User: The target is a phage regulatory CII family protein from Acidovorax, possibly just one domain of it.

Target sequence: MDVLDSVRRAVRHYPGGVEAVAARLGKSPSTLEKELRAAPQYKLGAVDAAEIAAMCVELGSDHGVEYPTRVAEAVGGMLVLLPRGNADGDAVTGQALAQLMREFADLVTAATSADADGQISKNEIDDVRAKWAALVADGQGLMRHLDAKHQRTMERWNAPAAGKGGAA

Starting minibinder sequence: SDAERVKELSDEIVENPGDDEDEVRDFWEFVLNFPEKVREIGLDEALRELVEFLEEMLEKAKEKNQ

Modelled complex:
Amino acid sequence: MDVLDSVRRAVRHYPGGVEAVAARLGKSPSTLEKELRAAPQYKLGAVDAAEIAAMCVELGSDHGVEYPTRVAEAVGGMLVLLPRGNADGDAVTGQALAQLMREFADLVTAATSADADGQISKNEIDDVRAKWAALVADGQGLMRHLDAKHQRTMERWNAPAAGKGGAA
Amino acid sequence: SDAERVKELSDEIVENPGDDEDEVRDFWEFVLNFPEKVREIGLDEALRELVEFLEEMLEKAKEKNQ
């Protein structure tokens, strides 16, 4: 249920909603809606769930990583997004780090509060997991930005001087 | 508490964020490993290690301001 809810949320936040997602998957919107709400005899396939997550991540949706994060956690792992192509914009590294640290501190607060009285509600567990998913998305974005910045620096330092073979 | 200390340290680092890529990568690696740390040694001990990590991070940031 929680896993399916994360996919349903990803679909709702995708531009064009269930109709756009169904078109990309080659299904009717009615079929996808039934699968997302777990109607009798309808089950969302793992391949479709993975493709939905990938589509959302491609657009930068914070909800795109929720499903794969829960799958990774279920097997005792964690989600790590790999760098994708170019990162053309210059983000202010300090501002991105500040946001990341606030999100991690919020996660710590949520986890500590949920544990404080020895009773943890389902809503508290879901909140901690959602904060983790958002934190991972933002952290991978920052790492991608830093990788791009490092590559530009290395290219400047390693660029050969023009006319090296012809210098008189 | 350690949770409160984490917040205090985070606020101070945020006010003077370093541009040292290695420090940012070290922080992110700690974050990625944090759930496993909690599973291995418990939340209280994991929080103590986080406080120590943030204190070291802040100390390095202060050294660069000299």
């Amino acid at each position: 249920m929680d896993v399916l809810d994360s996919v349903r949320r990803a679909v709702r936040h995708y531009p064009g909603g269930v109709e756009a997602v169904a078109a990309r998957l080659g299904k009717s919107p009615s079929t996808l809606e039934k699968e997302l709400r777990a109607a009798p005899q309808y089950k969302l396939g793992a391949v479709d769930a993975a493709e939905i997550a990938a589509m959302c991540v491609e657009l930068g949706s914070d909800h795109g990583v929720e499903y794969p994060t829960r799958v990774a956690e279920a097997v005792g792992g964690m989600l790590v997004l790999l760098p994708r192509g170019n990162a053309d914009g210059d983000a202010v590294t300090g501002q991105a780090l500040a946001q990341l640290m606030r999100e991690f501190a919020d996660l710590v607060t949520a986890a500590t509060s949920a544990d404080a009285d020895g009773q943890i509600s389902k809503n508290e567990i879901d909140d901690v997991r959602a904060k983790w998913a958002a934190l991972v998305a933002d952290g991978q974005g920052l790492m991608r930005h830093l990788d791009a910045k490092h590559q530009r620096t290395m290219e400047r330092w390693n660029a050969p001087a023009a006319g090296k073979g012809g210098a008189a | 508490s350690d949770a409160e200390r984490v917040k205090e340290l985070s606020d101070e680092i945020v006010e003077n964020p370093g541009d040292d890529e290695d420090e940012v990568r070290d922080f992110w690696e700690f974050v990625l490993n944090f759930p496993e740390k909690v599973r291995e040694i418990g939340l209280d001990e994991a929080l103590r290690e986080l406080v120590e990590f943030l204190e070291e991070m802040l100390e390095k940031a202060k050294e660069k301001n000299q």

Where does the binder sit?

Model: Its three helices lie against a helical surface spanning roughly Thr93 to Asp115 and Trp132 to His150 of the target. Below, residues numbered up to 66 are the binder's and higher ones the target's. All structures and outcomes here come from computation, not measurement.

User: The first trial is N33F+L43I+L50P+L54V. Asn33 has no stable contact; in helix 3, Leu43 meets the target's Asp115, Leu50 meets Phe104 and Leu54 grazes Met101. Is the predicted effect on affinity enhancing, neutral or detrimental?

Model: Neutral, so the start remains the running best. Ile43 meets Ala111 and Val54 meets Met101, while Phe33 and Pro50 make no lasting contact. Gains may offset losses.

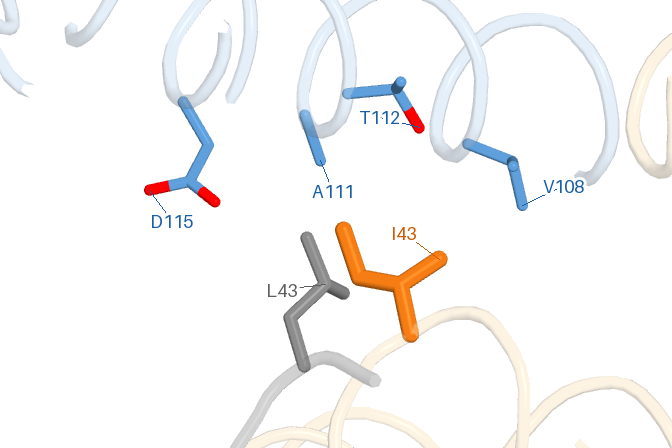
L43I near Ala111 and Asp115, with the old side chain gray, the new one orange and target residues blue. Only one of the repeated predictions is pictured each time, with dashes for its possible hydrogen bonds; the text goes by what most predictions agree on, which may be fewer bonds.

User: In helix 2, Glu21 and Arg25 lean on Leu146, Arg25 pairs with Asp147, and Pro35 meets Trp132. Tighter or looser predicted binding after E21G+R25E+P35S?

Model: Much looser, with no reliable placement of the binder. Glu25 might repel Asp147, and glycine may weaken the helix.

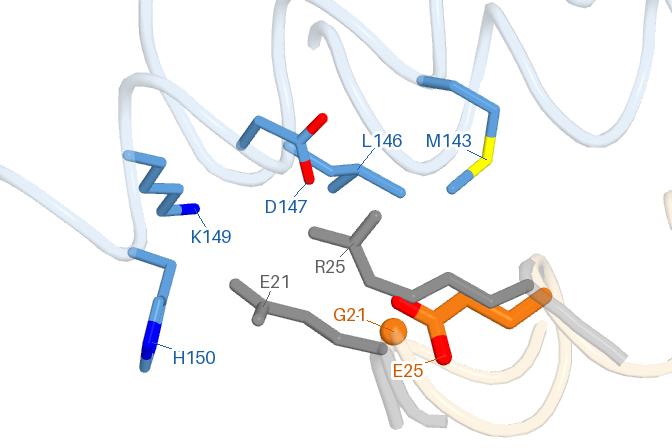
R25E and E21G near Leu146, Asp147 and Lys149.

User: How does V14L+R25G+L32S+F34A fare against the running best? Val14 touches Ala98, Arg25 pairs with Asp147, Leu32 brushes Trp132 and Phe34 meets Phe104.

Model: It fares far worse in the prediction, without a convincing complex. Removing a salt bridge and hydrophobic bulk together is a plausible cause.

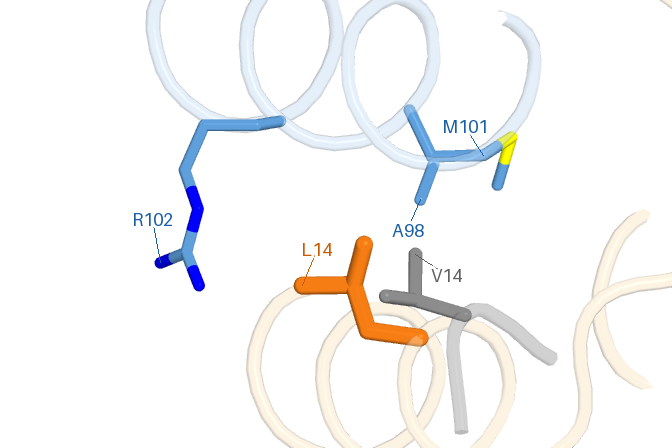
V14L near Ala98, Met101 and Arg102.

User: Phe27, in helix 2, nestles among Leu97, Leu100, Met101 and Phe104. Is predicted binding lost with F27I?

Model: Yes, it declines. Ile27 only grazes Met101, suggesting that the shorter, branched side chain cannot fill this hydrophobic pocket as the ring does.

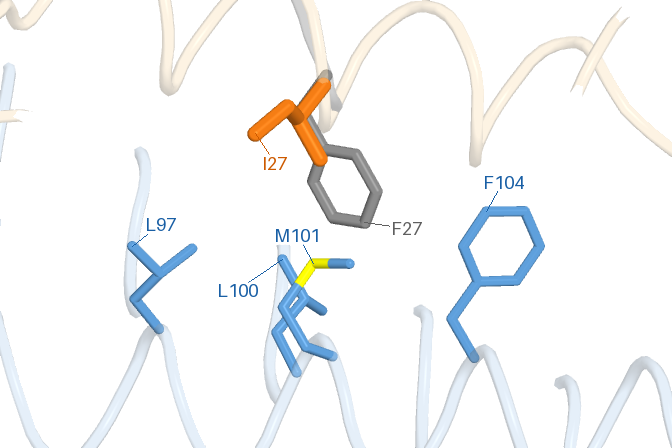
F27I beside Leu97, Leu100, Met101 and Phe104.

User: Is S10G+P17F+R25Q+F27H likely to harm binding? Ser10 skims Met101 and Ala105, loop residue Pro17 meets Gly94, Arg25 pairs with Asp147 and Phe27 fills its pocket.

Model: Yes, likely very harmful; no dependable arrangement emerges. Histidine may be too polar for the pocket, and glutamine lacks arginine's charge, though neither is tested alone.

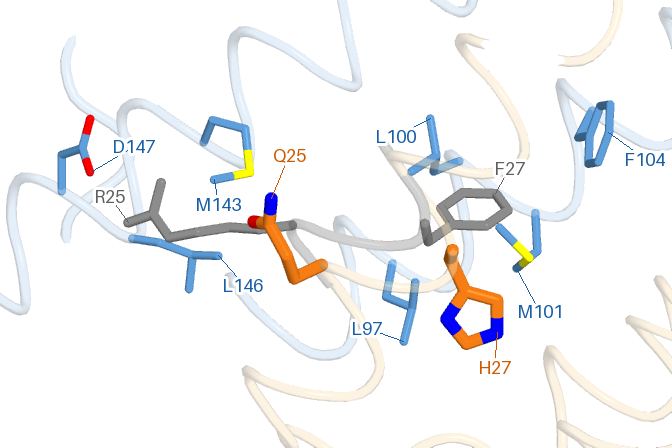
F27H and R25Q near Met101, Phe104 and Asp147.

User: Next is F27W+V31P+L43Y. Phe27 occupies the pocket, Val31 touches Phe104, Trp132 and Leu135, and Leu43 meets Asp115. How would you classify the predicted effect?

Model: Strongly detrimental, leaving the binder's position uncertain. Proline could distort helix 2, and the larger rings could crowd the interface.

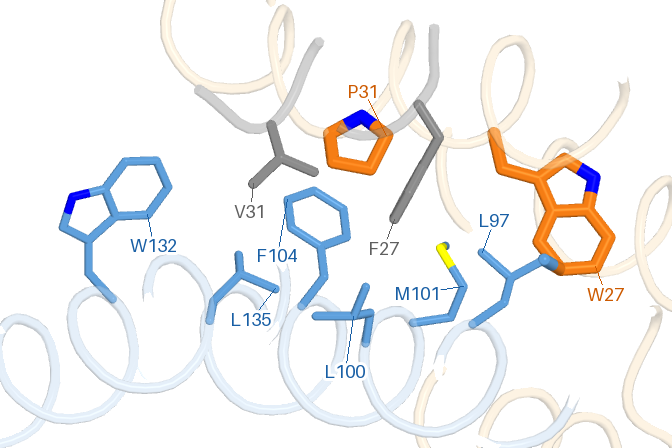
V31P and F27W near Leu100, Phe104 and Trp132.

User: F27I+W28I+V31D+L43M changes those same positions plus Trp28, which lies against Leu100, Leu135, Val136, Gly139 and Met143. Tighter or looser in the model?

Model: Far looser, with no trustworthy complex. F27I is already unfavorable alone; shrinking Trp28 and putting a charge among hydrophobic residues probably compound it.

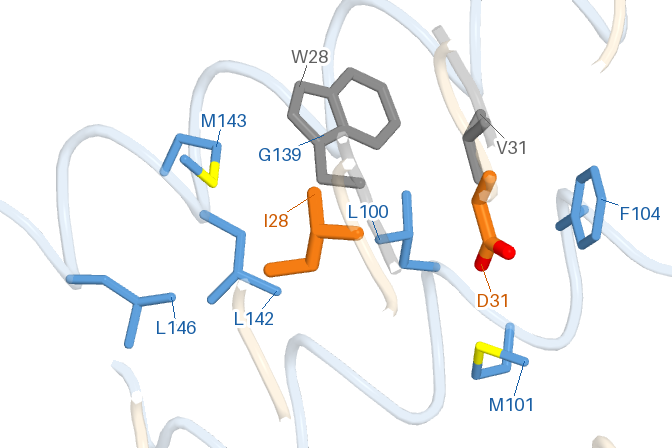
W28I and V31D near Leu100, Phe104 and Met143.

User: Val14, in helix 1, rests on Ala98. How does V14I compare with the running best?

Model: It is predicted to fare better and becomes the running best. Ile14 keeps Ala98 and reaches Met101 and Arg102, although binder Leu47 loses Val108. The extra carbon probably fills spare room while preserving valine's branching.

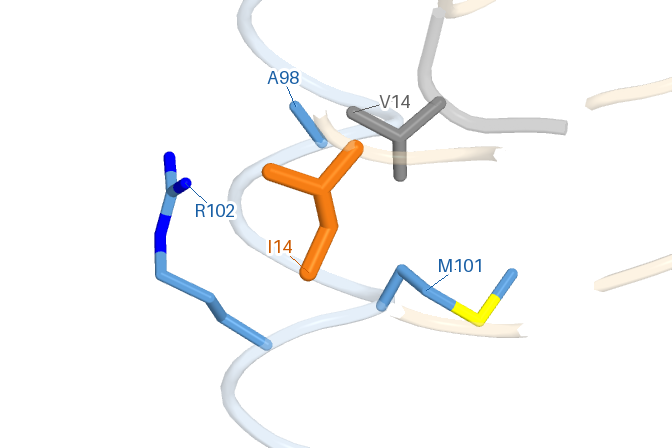
V14I beside Ala98, Met101 and Arg102.

User: Leu32 brushes Trp132, Leu43 meets Asp115, and Met57 in helix 3 covers Leu97 and Met101. Is modelled binding lost with L32Q+L43H+M57A?

Model: Yes, it falls sharply, and no credible placement remains. Each replacement removes hydrophobic surface, which may support both the interface and the binder's fold.

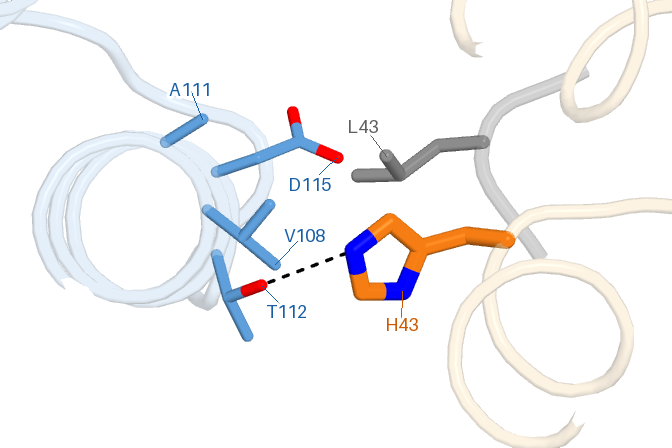
L43H near Ala111, Thr112 and Asp115.

User: Ser10 now touches Met101, Pro17 meets Gly94, Leu97 and Ala98, and Val24 meets Leu97. Is S10I+P17R+V24I likely to be harmful?

Model: No, likely neutral, and the running best stands. Ile10 adds Ala105 and Ile24 adds Leu146, but Arg17 finds no partner and binder Glu21 loses its salt bridge to Lys149. These shifts may cancel.

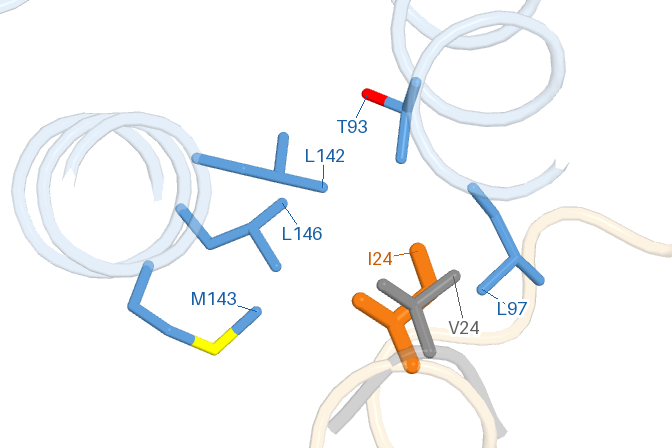
V24I near Leu97, Leu142 and Leu146.

User: Consider K7R+S10I+E21D. Lys7 in helix 1 has no stable contact, Ser10 touches Met101, and Glu21 meets Leu146 and pairs with Lys149. Enhancing, neutral or detrimental for predicted affinity?

Model: Enhancing, and all three carry forward. Arg7 forms a salt bridge with Asp106 and hydrogen bonds to Thr109 and the Ala105 backbone. Ile10 adds Ala105, while Asp21 keeps glutamate's partners. Arginine's branched, charged tip seems suited to this polar patch, but the credit cannot be separated.

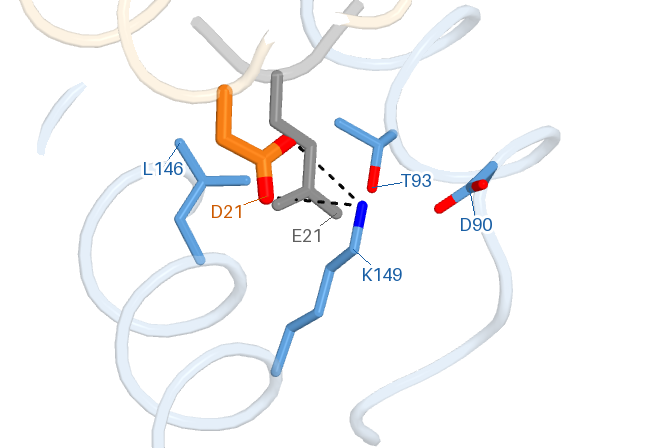
E21D near Leu146 and Lys149.

User: Asp11, loop residue Asp19 and Lys62 lack steady contacts, while Val24 touches Leu97, Leu142 and Leu146. Tighter or looser predicted binding after D11E+D19V+V24I+K62R?

Model: Tighter, making this the running best. Glu11 pairs with Arg102, Val19 covers Leu97, Ile24 keeps valine's partners and Arg62 stays unengaged. Glutamate's longer reach and the added hydrophobic cover may both help.

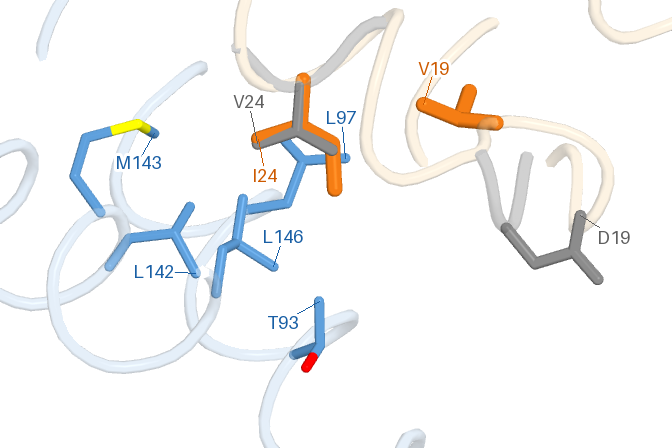
V24I and D19V near Leu97, Leu142 and Leu146.

User: Ile10 rests on Met101 and Ala105, Phe34 meets Phe104, and Leu32 and Leu54 skim Trp132 and Met101 respectively. How does I10A+L32P+F34G+L54Q fare?

Model: Far worse by prediction, with no settled position on the target. Hydrophobic bulk disappears, and proline and glycine could disrupt helix 2.

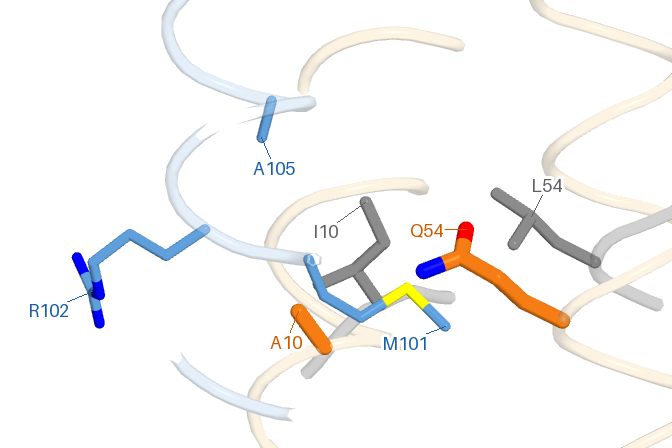
I10A and L54Q near Met101, Arg102 and Ala105.

User: Phe27 currently contacts Leu100, Met101 and Phe104. Is computed binding lost with F27E?

Model: Yes, it drops steeply. Glu27 keeps only Met101, and binder Val31 loses Trp132. Like isoleucine, glutamate seems to underfill the pocket, and burying its charge probably costs more still.

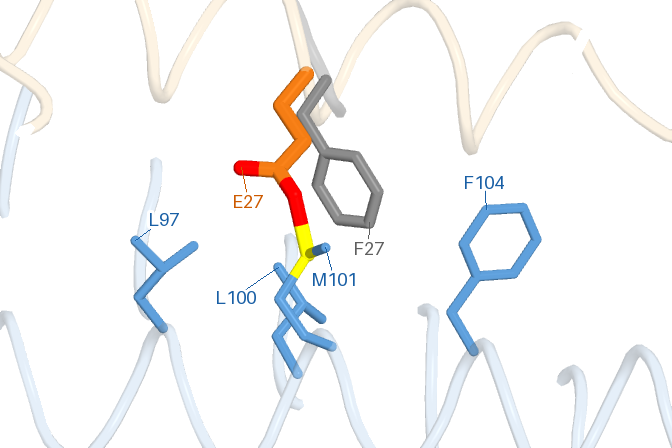
F27E beside Leu100, Met101 and Phe104.

User: Asn33, Glu36 and Lys64 have no lasting target contacts. Is N33G+E36Q+K64A likely to harm binding?

Model: No, likely neutral, and it is not kept. The new residues do not engage the target either, which probably explains the tolerance.

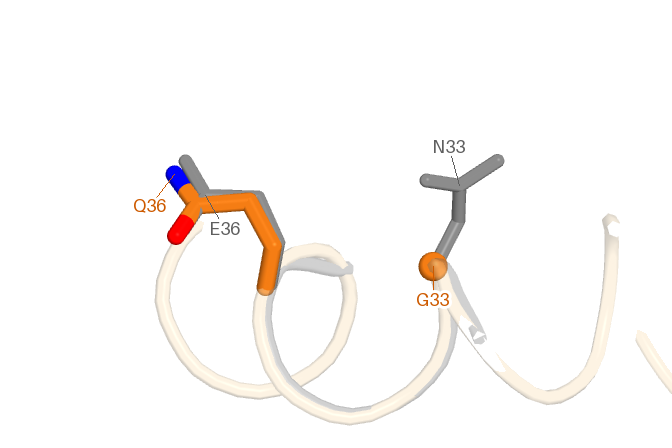
N33G and E36Q, with no target residue near enough to draw.

User: In R25K+F34V+L43W+L54V, the outgoing Arg25 meets Leu146 and Asp147, Phe34 meets Phe104, Leu43 meets Asp115 and Leu54 grazes Met101. What is the predicted effect?

Model: Strongly detrimental. Trp43 touches Ala111 and hydrogen bonds to Thr112, but neither valine engages. Lys25 keeps Leu146 without the Asp147 salt bridge, and binder Glu11 loses Arg102. The losses apparently outweigh the gains.

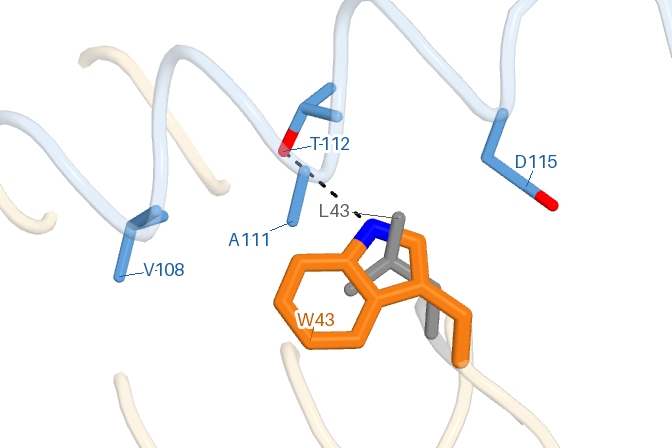
L43W near Ala111, Thr112 and Asp115.

User: Pro17 and Glu23 currently have no steady partners, and Leu47 in helix 3 touches Val108. Tighter or looser in the model after P17G+E23L+L47V?

Model: Neither, really, so the running best stays. Val47 keeps Val108, while Gly17 and Leu23 remain unengaged. Binder Leu43 gains Ala111, perhaps offset by binder Asp44 approaching the like-charged Asp115.

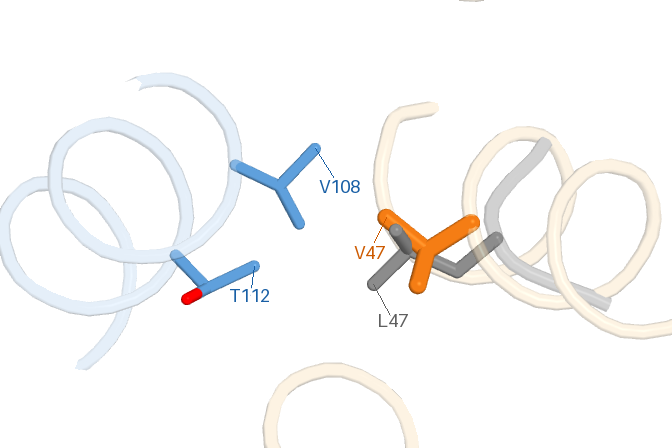
L47V near Val108 and Thr112.

User: Which design is best overall, and what does this target want?

Model: The best carries K7R+S10I+D11E+V14I+D19V+E21D+V24I+K62R and is predicted to bind far better than the start.

Final sequence: SDAERVRELIEEIIENPGVDDDEIRDFWEFVLNFPEKVREIGLDEALRELVEFLEEMLEKAREKNQ

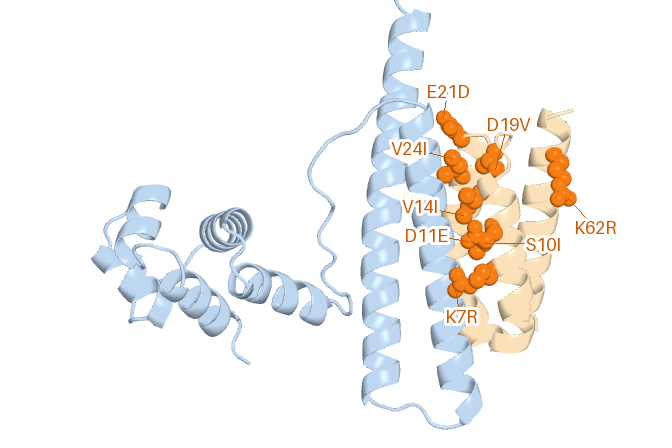
The final complex, with the target pale blue, the binder pale orange and changed side chains as orange spheres.

The predictions favor a hydrophobic center on binder helix 2: Phe27 against the target's Leu100, Met101 and Phe104, flanked by Ile24, Trp28, Val31 and Phe34. Branched hydrophobic side chains at 10, 14 and 19 extend the cover over Leu97 to Ala105. Around this, they favor complementary charges: binder Arg7, Glu11, Asp21 and Arg25 facing target Asp106, Arg102, Lys149 and Asp147, respectively.

Only Phe27 and Ile14 are supported by single replacements; the rest is inferred from combinations and contacts. Positions 17, 23, 33, 36 and 64 appear tolerant. The predictions argue against a smaller or charged side chain at 27 and, less directly, against replacing Arg25, shrinking Phe34, or putting proline at 31 or 32.